Target, AMP-activated protein kinase glycogen-binding domain-containing protein from bacteria: MKSLMLIMLLLAALSGCASRHYVEQKTDSLVFSLQLAKATRVQFSSSTDNFVLHDTVKNSSGIWQLTVPLRSELKYFYIVDGSVYLPECRLKETDDFGSENCLYQP

Starting nanobody, numbered sequentially along the chain: EVQLVESGGGLVQPGGSLRLSCAASGYPFSRLEFGWYRQAPGKGREFVAAIFPGGDTNYADSVKGRFTISRDNSKNTVYLQMNSLRAEDTAVYYCAARKGRGSEDLYWGQGTQVTVSS

Predicted structure:
């Protein structure tokens, strides 16, 4: 009973801490994930290649993902169904025209 | 090739108004993001305002409530309405454009002088 209640508390904590957006660091890459099951197209743009737009791929769980090369810092944003989308990210910066970008730092 | 031509600068008294224009060509106007920058004598270039294809705007704190950026897609022109001008607004004003958020290059006009003096 304690193990099941602990597992339920951990799952609830993970669900409560799981945002619509997260970044996973792999050995030589970063995996960007965005939980927007109702979106029909999600594009990703970052400083890794001077903000070229890349389509993300929706997995079976409704999560849009893209893998980029590992960087010590990058700036990024999403385009969701044609509109700029700035997820709930830890750090932000303002660009030349006053637009906000997410800032990834380890 | 994006080309930008500013006009409308001049000499004005404090508290006065001016409207700057920026005519754009060489790229679909409706896809461009535009901004105004200014450079006062002996200072660095400073962001003033930006306007995006959807009509959203950003302003520097120093000009909020006094300056208004707008765009007219039918005339391929961006405007900066400057009201309640102060001596510290004296600068060369530059129109800037980019092809999209995150574009590598900004395109610049030649600049137009605004002088606020009694």
């Amino acid at each position: 009973m304690k193990s099941l209640m602990l597992i339920m508390l951990l799952l609830a904590a993970l669900s409560g801490c799981a945002s619509r957006h997260y970044v996973e660091q792999k050995t030589d890459s970063l995996v960007f994930s965005l939980q927007l099951a109702k979106a029909t197209r999600v594009q990703f743009s970052s400083s890794t290649d001077n903000f070229v737009l890349h389509d993300t791929v929706k997995n079976s769980s409704g999560i849009w993902q893209l893998t980029v090369p590992l960087r010590s810092e990058l700036k990024y944003f999403y385009i969701v169904d044609g509109s700029v989308y700035l997820p709930e990210c830890r750090l932000k910066e303002t660009d030349d025209f006053g637009s906000e970008n997410c800032l990834y730092q380890p | 090739e994006v080309q930008l031509v500013e006009s409308g600068g001049g000499l004005v008294q404090p508290g006065g108004s001016l409207r700057l224009s920026c005519a754009a060509s060489g790229y679909p106007f409706s896809r461009l993001e535009f901004g105004w920058y200014r450079q006062a004598p002996g200072k660095g270039r400073e962001f003033v305002a930006a306007i995006f294809p959807g009509g959203d705007t950003n302003y520097a704190d120093s000009v909020k409530g006094r300056f208004t950026i707008s765009r007219d897609n039918s005339k391929n022109t961006v405007y900066l309405q400057m009201n309640s001008l102060r001596a510290e607004d004296t600068a060369v004003y530059y129109c800037a454009a980019r092809k999209g958020r995150g574009s590598e290059d900004l395109y610049w006009g030649q600049g137009t002088q605004v002088t606020v003096s009694s």

All structures and binding changes here come from a model's prediction of each variant's interface, not from measurement.

## Step 1: R98S

Q: What does R98S, in the binder's CDR3, do to the starting design?

A: It is predicted to diminish binding. A long, positive side chain becomes a small polar one, but neither version is placed reliably on the target, so contacts cannot explain the drop. The starting design remains the baseline.

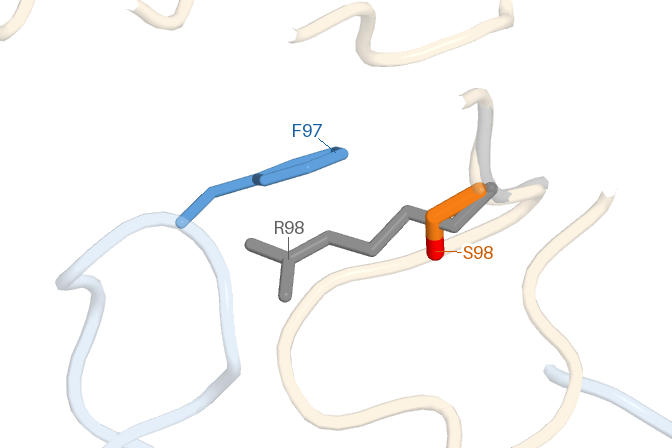
R98S near target F97, with the old binder overlaid on the new pose, the old side chain gray, the new one orange and the target blue. These views use one predicted model apiece and draw its polar contacts as dashes; the description keeps to bonds found in a majority of the models.

## Step 2: F34R

Q: How does the binder fare with F34R in CDR1?

A: It scores below the baseline, and F34 stays. The mutation trades an aromatic ring for a charge, but the binding geometry is uncertain both before and after, leaving the cause open.

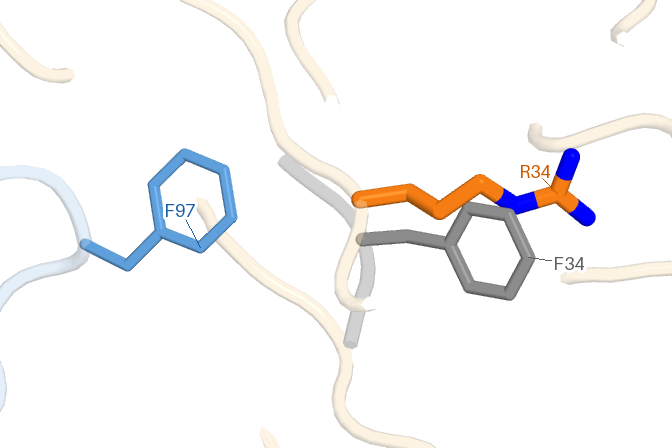
F34R beside target F97.

## Step 3: F52R

Q: What happens when the same exchange, F52R, is made in CDR2?

A: The modelled interface improves greatly. The binder now takes up a well-defined position, with R52 hydrogen bonding to the backbone of target F97, a loop residue. Arginine offers hydrogen bond donors that phenylalanine lacks, which may help settle the binder against this loop. This variant becomes the baseline.

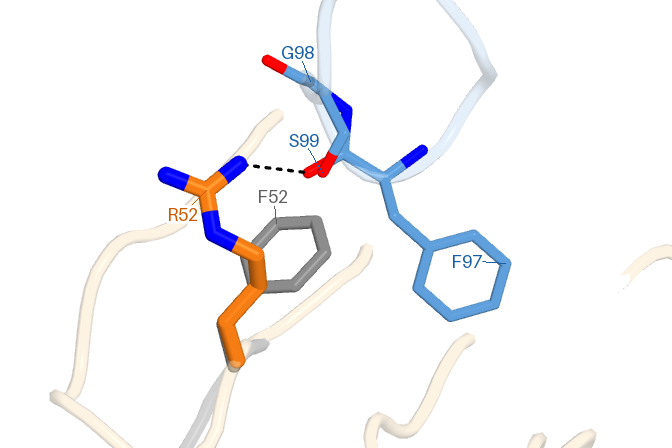
F52R with target F97, G98 and S99, the old binder overlaid on the new pose.

## Step 4: R101H

Q: What follows from R101H in CDR3?

A: The variant is a poorer predicted binder and is dropped. Like arginine, histidine rests against target F77, V84 and S99 and hydrogen bonds to target N101 and the E100 backbone. The differences lie elsewhere: binder R98 gains a hydrogen bond to target S99, while binder S103 loses one to target N50. That loss may outweigh the gain.

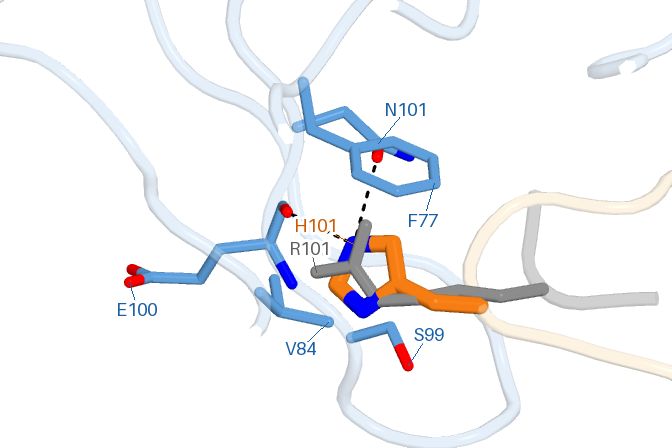
R101H among target F77, V84, S99, E100 and N101.

## Step 5: A50F, G102W, S103N

Q: How does A50F in CDR2 combine with G102W and S103N in CDR3?

A: The modelled interface deteriorates sharply, and none is kept. In the baseline, binder A50 lies against target F97, G102 grazes target F51 and D95, and S103 hydrogen bonds to target N50. The variant has no dependable placement. Two new bulky rings may crowd the interface, though no single mutation can be blamed.

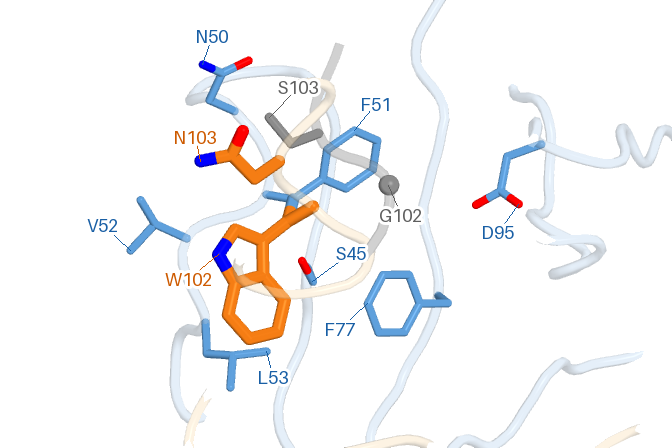
G102W and S103N with target S45, N50, F51, V52, L53, F77 and D95.

## Step 6: E33L

Q: What is the effect of E33L in CDR1?

A: It is predicted to diminish binding greatly, so E33 stays. Binder E33 sits against target F97, and with leucine the complex becomes uncertain. A hydrophobic side chain might seem a natural partner for that ring, so the result suggests that glutamate's charge or shape matters beyond this one contact.

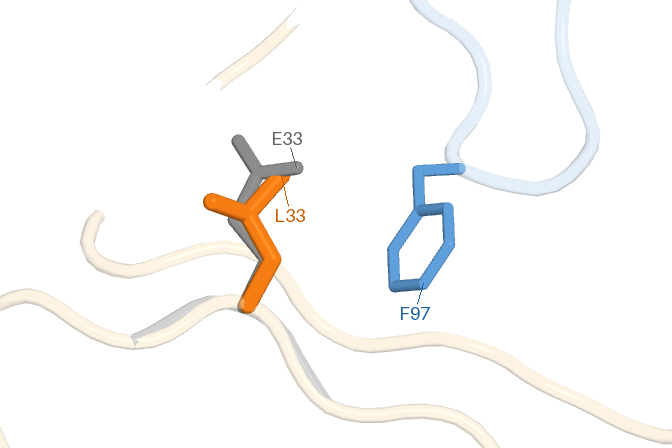
E33L beside target F97, the variant overlaid on the earlier design's pose.

## Step 7: G102M

Q: Where does G102M, in CDR3, stand against the baseline?

A: It scores below it and is set aside. Glycine only brushes target F51 and D95, whereas methionine reaches target L53 and F77. However, binder S103 again loses its hydrogen bond to target N50. Fitting in the new side chain may shift the loop at a cost the added packing does not repay.

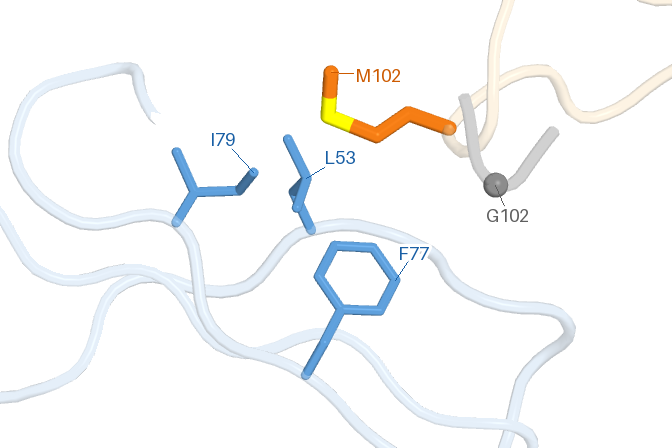
G102M with target L53, F77 and I79, the old binder overlaid on the new pose.

## Step 8: R101E, S103R, L106V

Q: What do R101E, S103R and L106V do together in CDR3?

A: They make a far poorer predicted binder, and the baseline holds. Beforehand, binder R101 lies on the target patch around F77 and V84, S103 bonds to target N50, and L106 presses on target F97. Afterwards, no reliable arrangement emerges. Disturbing all these sites at once is a plausible cause, but the effects cannot be separated.

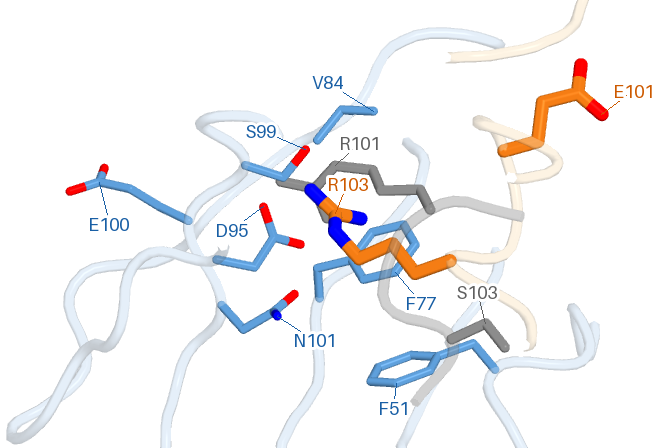
S103R and R101E with target F51, F77, V84, D95, S99, E100 and N101.

## Step 9: F34H, G35N, S103Q

Q: What comes of F34H and G35N in CDR1, with S103Q in CDR3?

A: The variant scores far below the baseline and is discarded. Binder F34 and G35 originally skim target F97, while S103 bonds to target N50. The mutated binder cannot be placed with confidence. Larger side chains at 35 and 103 may not fit, or histidine may support CDR1 less well.

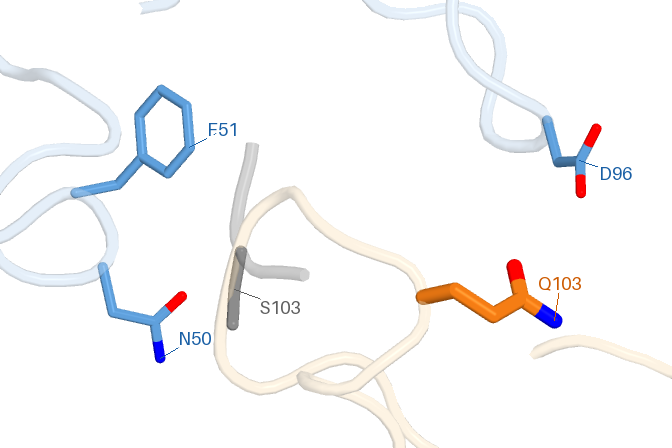
S103Q with target N50, F51 and D96, the variant overlaid on the earlier design's pose.

## Step 10: G100R

Q: How does the design respond to G100R in CDR3?

A: The mutation is predicted to boost binding. Glycine makes no consistent contact here, but arginine hydrogen bonds to the backbone of target N50 and F51 and leans on target V52. Its length and hydrogen bond donors probably let it grip this loop. G100R joins F52R in the baseline.

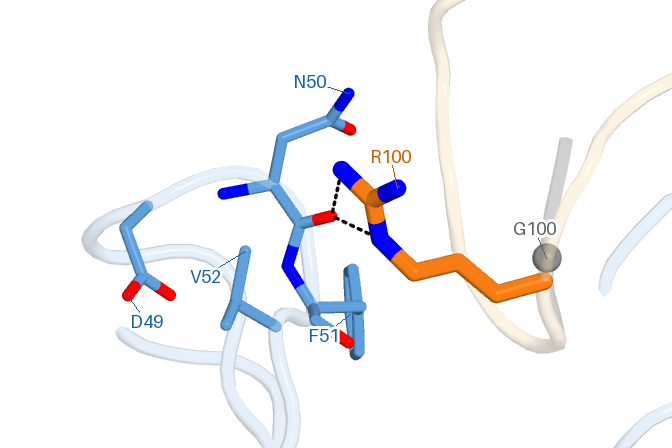
G100R with target D49, N50, F51 and V52.

## Step 11: R52G, R98K, G102R

Q: What results from R52G in CDR2 with R98K and G102R in CDR3?

A: The modelled interface deteriorates markedly, and the baseline is unchanged. Binder G52 loses arginine's hydrogen bonds to the backbone of target F97 and G98. K98 keeps the salt bridge to target D95 and the contact with F97, adding a bridge to D96. Binder R102 reaches target F51, F77 and S99 through N101, while framework Y37 and F47 shift their packing from target D96 to F97. Emptying position 52 may outweigh the new contacts, although this step does not isolate it.

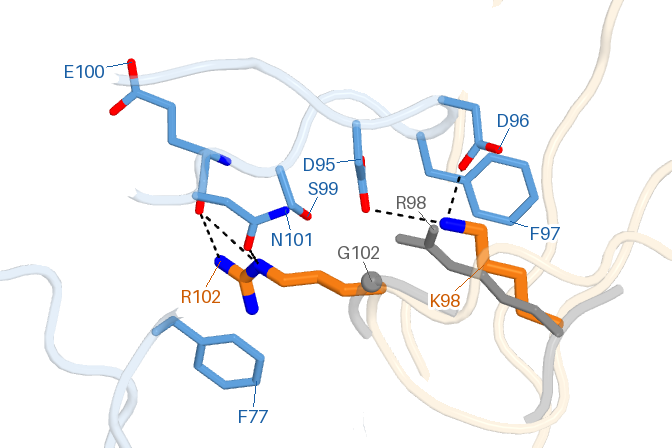
G102R and R98K with target F77, D95, D96, F97, S99, E100 and N101.

## Step 12: R101H

Q: What does R101H do now that the binder carries R100?

A: It scores far below the baseline and is not adopted. Histidine still meets target F77 and V84 but gives up arginine's contact with target S99 and its bond to the E100 backbone. In CDR2, R52 and N58 lose hydrogen bonds to the backbone of target F97 and D96, respectively, so the effect appears to spread across the interface.

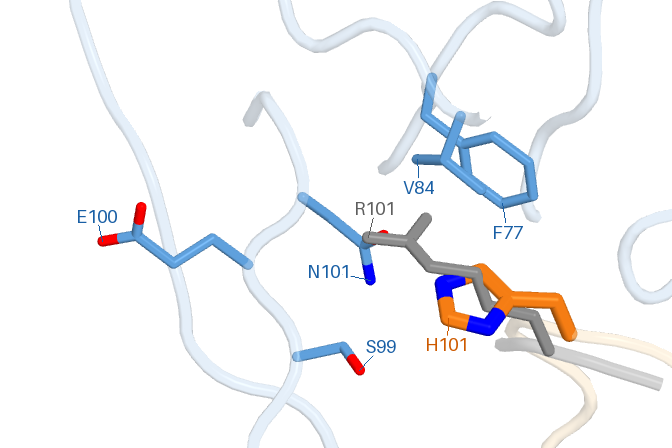
R101H with target F77, V84, S99, E100 and N101.

## Step 13: F34L

Q: How does F34L in CDR1 compare with the baseline?

A: It scores about level, and the baseline keeps F34. Either side chain makes only glancing contact with target F97, which may be why one hydrophobic residue can stand in for the other.

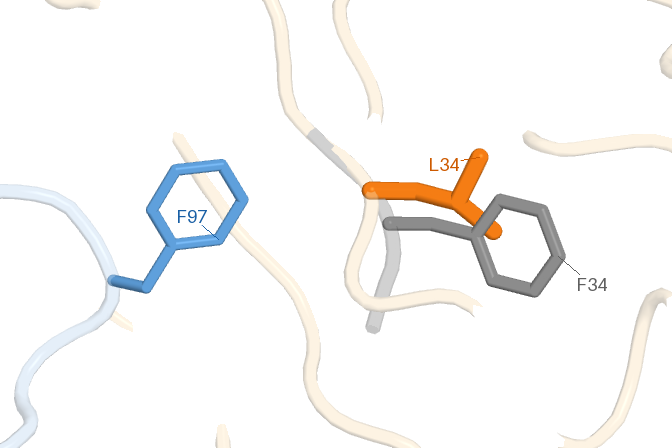
F34L beside target F97.

## Step 14: N58S, R101Y, D105E

Q: What happens with N58S in CDR2 plus R101Y and D105E in CDR3?

A: The set is predicted to diminish binding severely and is dropped. In the baseline, binder N58 bonds to the target D96 backbone and touches G98, R101 covers the target F77 patch, and D105 hydrogen bonds to target N50. The variant's position is too uncertain to show which contacts survive or which mutation matters most.

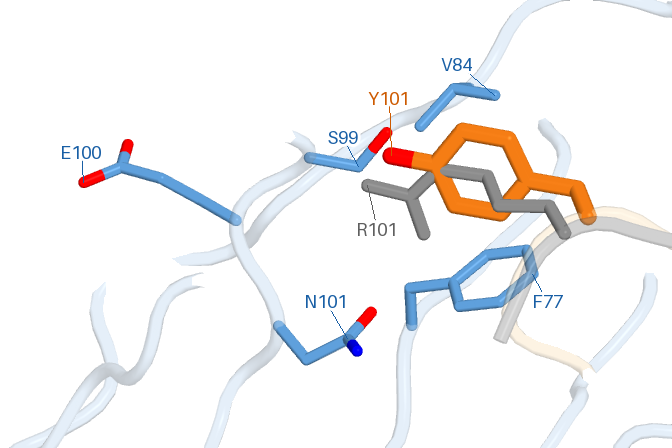
R101Y with target F77, V84, S99, E100 and N101.

## Step 15: R100T

Q: What is the outcome of R100T in CDR3?

A: The modelled interface deteriorates, so R100 stays. Threonine merely grazes target F51, losing arginine's backbone bonds to target N50 and F51 and its packing against V52. Binder R52 gains a bond to target S99, apparently too little to compensate. Together with the glycine result, this suggests that position 100 needs reach.

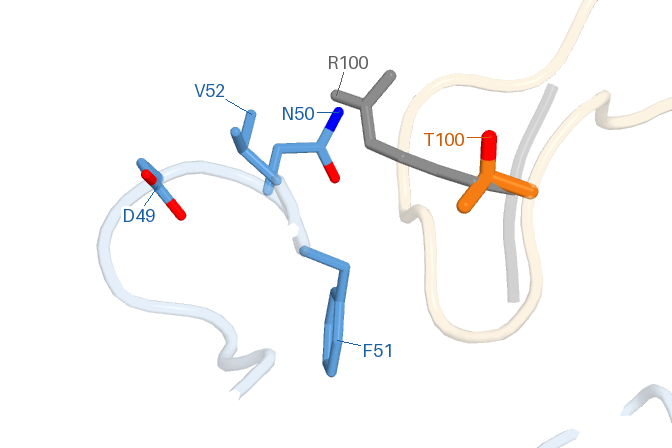
R100T with target D49, N50, F51 and V52.

## Step 16: D105H

Q: What does D105H do in CDR3?

A: Predicted binding is essentially unchanged, and the baseline retains D105. Aspartate hydrogen bonds to target N50, while histidine hardly meets it. This bond seems dispensable, perhaps because other CDR3 residues also hold N50.

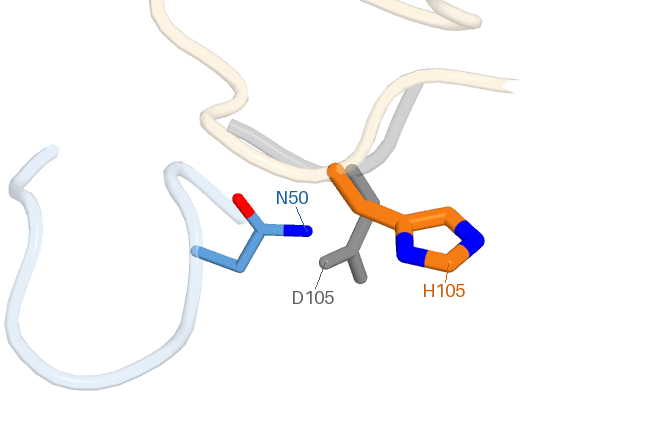
D105H beside target N50.

## Step 17: R101Y

Q: How does the binder fare with R101Y alone?

A: It is a far poorer predicted binder, and the mutation is not kept. Tyrosine preserves the packing against target F77, V84 and S99 and the bond to the E100 backbone, so its own contacts do not explain the fall. Elsewhere, binder D105 gains packing against target N50, but R52 loses its bond to the target F97 backbone. That loss, shared with step 12, may contribute.

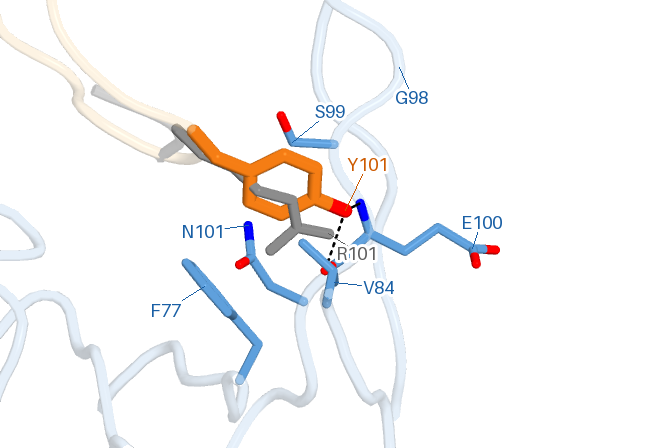
R101Y with target F77, V84, G98, S99, E100 and N101.

## Step 18: F34L, R52F, R101H

Q: What do F34L, R52F and R101H, one in each CDR, do together?

A: They are predicted to boost binding, and all three enter the baseline. Binder F52 stacks its bulk against target F97, replacing arginine's backbone bonds to target F97 and G98. L34 still only skims that ring. H101 keeps target F77 and V84 but loses S99 and E100. Framework Y37 and F47 move their packing from target D96 to F97, and Y37 now bonds to the D96 backbone.

Alone, F34L is neutral and R101H is unfavorable, so the mutations appear to depend on one another. Histidine may cost less once position 52 no longer relies on backbone bonds. The framework shift also occurs in step 11, so it is not sufficient by itself.

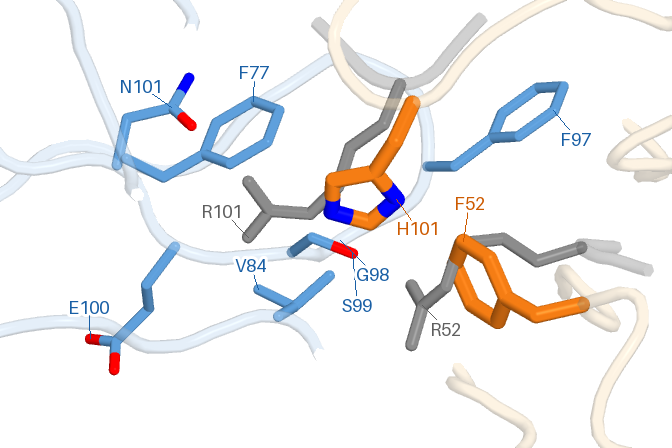
R101H and R52F with target F77, V84, F97, G98, S99, E100 and N101.

## Step 19: L106V

Q: What follows from L106V alone in CDR3?

A: The variant scores below the baseline, and L106 stays. Leucine touches target D96 and F97, whereas valine reaches only F97, and binder Y37 also loses contact with that ring. The shorter side chain probably loosens the fit around this target loop.

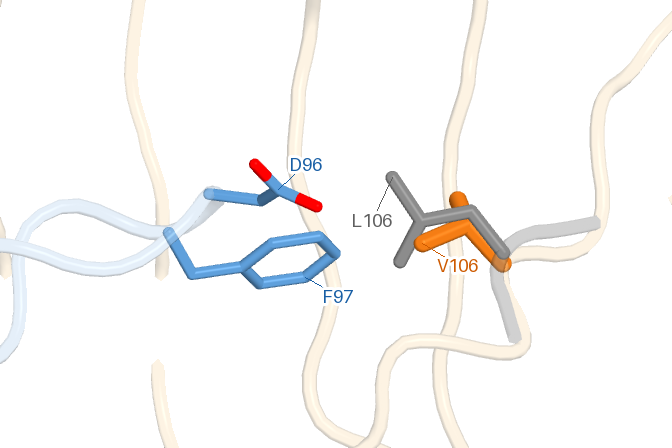
L106V with target D96 and F97.

## The resulting design

The best design comes from step 18 and scores far above the start. It carries F34L, G100R and R101H, with position 52 back at phenylalanine.

Its sequence: EVQLVESGGGLVQPGGSLRLSCAASGYPFSRLELGWYRQAPGKGREFVAAIFPGGDTNYADSVKGRFTISRDNSKNTVYLQMNSLRAEDTAVYYCAARKRHGSEDLYWGQGTQVTVSS

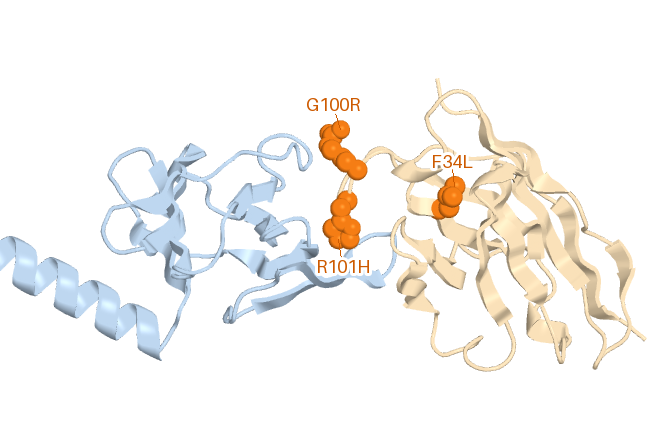
The whole final complex, with the target pale blue, the binder pale orange and side chains that differ from the start as orange spheres.

## What this target wants

The predictions favor a binder that surrounds target F97, here with E33, Y37, F47, A50, F52, A96, R98 and L106. Glutamate is preferred to leucine at 33, and leucine to valine at 106. Position 52 can use arginine for backbone bonds or phenylalanine for packing, apparently depending on its partners. With R52, arginine is the best residue tried at 101 against target F77 and V84, while histidine serves alongside F52 and L34.

The modelled CDR3 adds a polar grip. A long hydrogen bond donor at 100 reaches the backbone of target N50 and F51, and binder S103 also bonds to N50. Binder R98 and E104 form salt bridges with target D95 and K75, respectively. Leucine at 34 and histidine at 105 are tolerated.

The predictions disfavor small residues at 100, serine at 98, arginine at 34, tyrosine at 101 and methionine at 102. Larger residues at 103 and glycine at 52 are suspect, though tested only in combinations. Avoid adding a contact at the expense of the hold on target N50 or F97.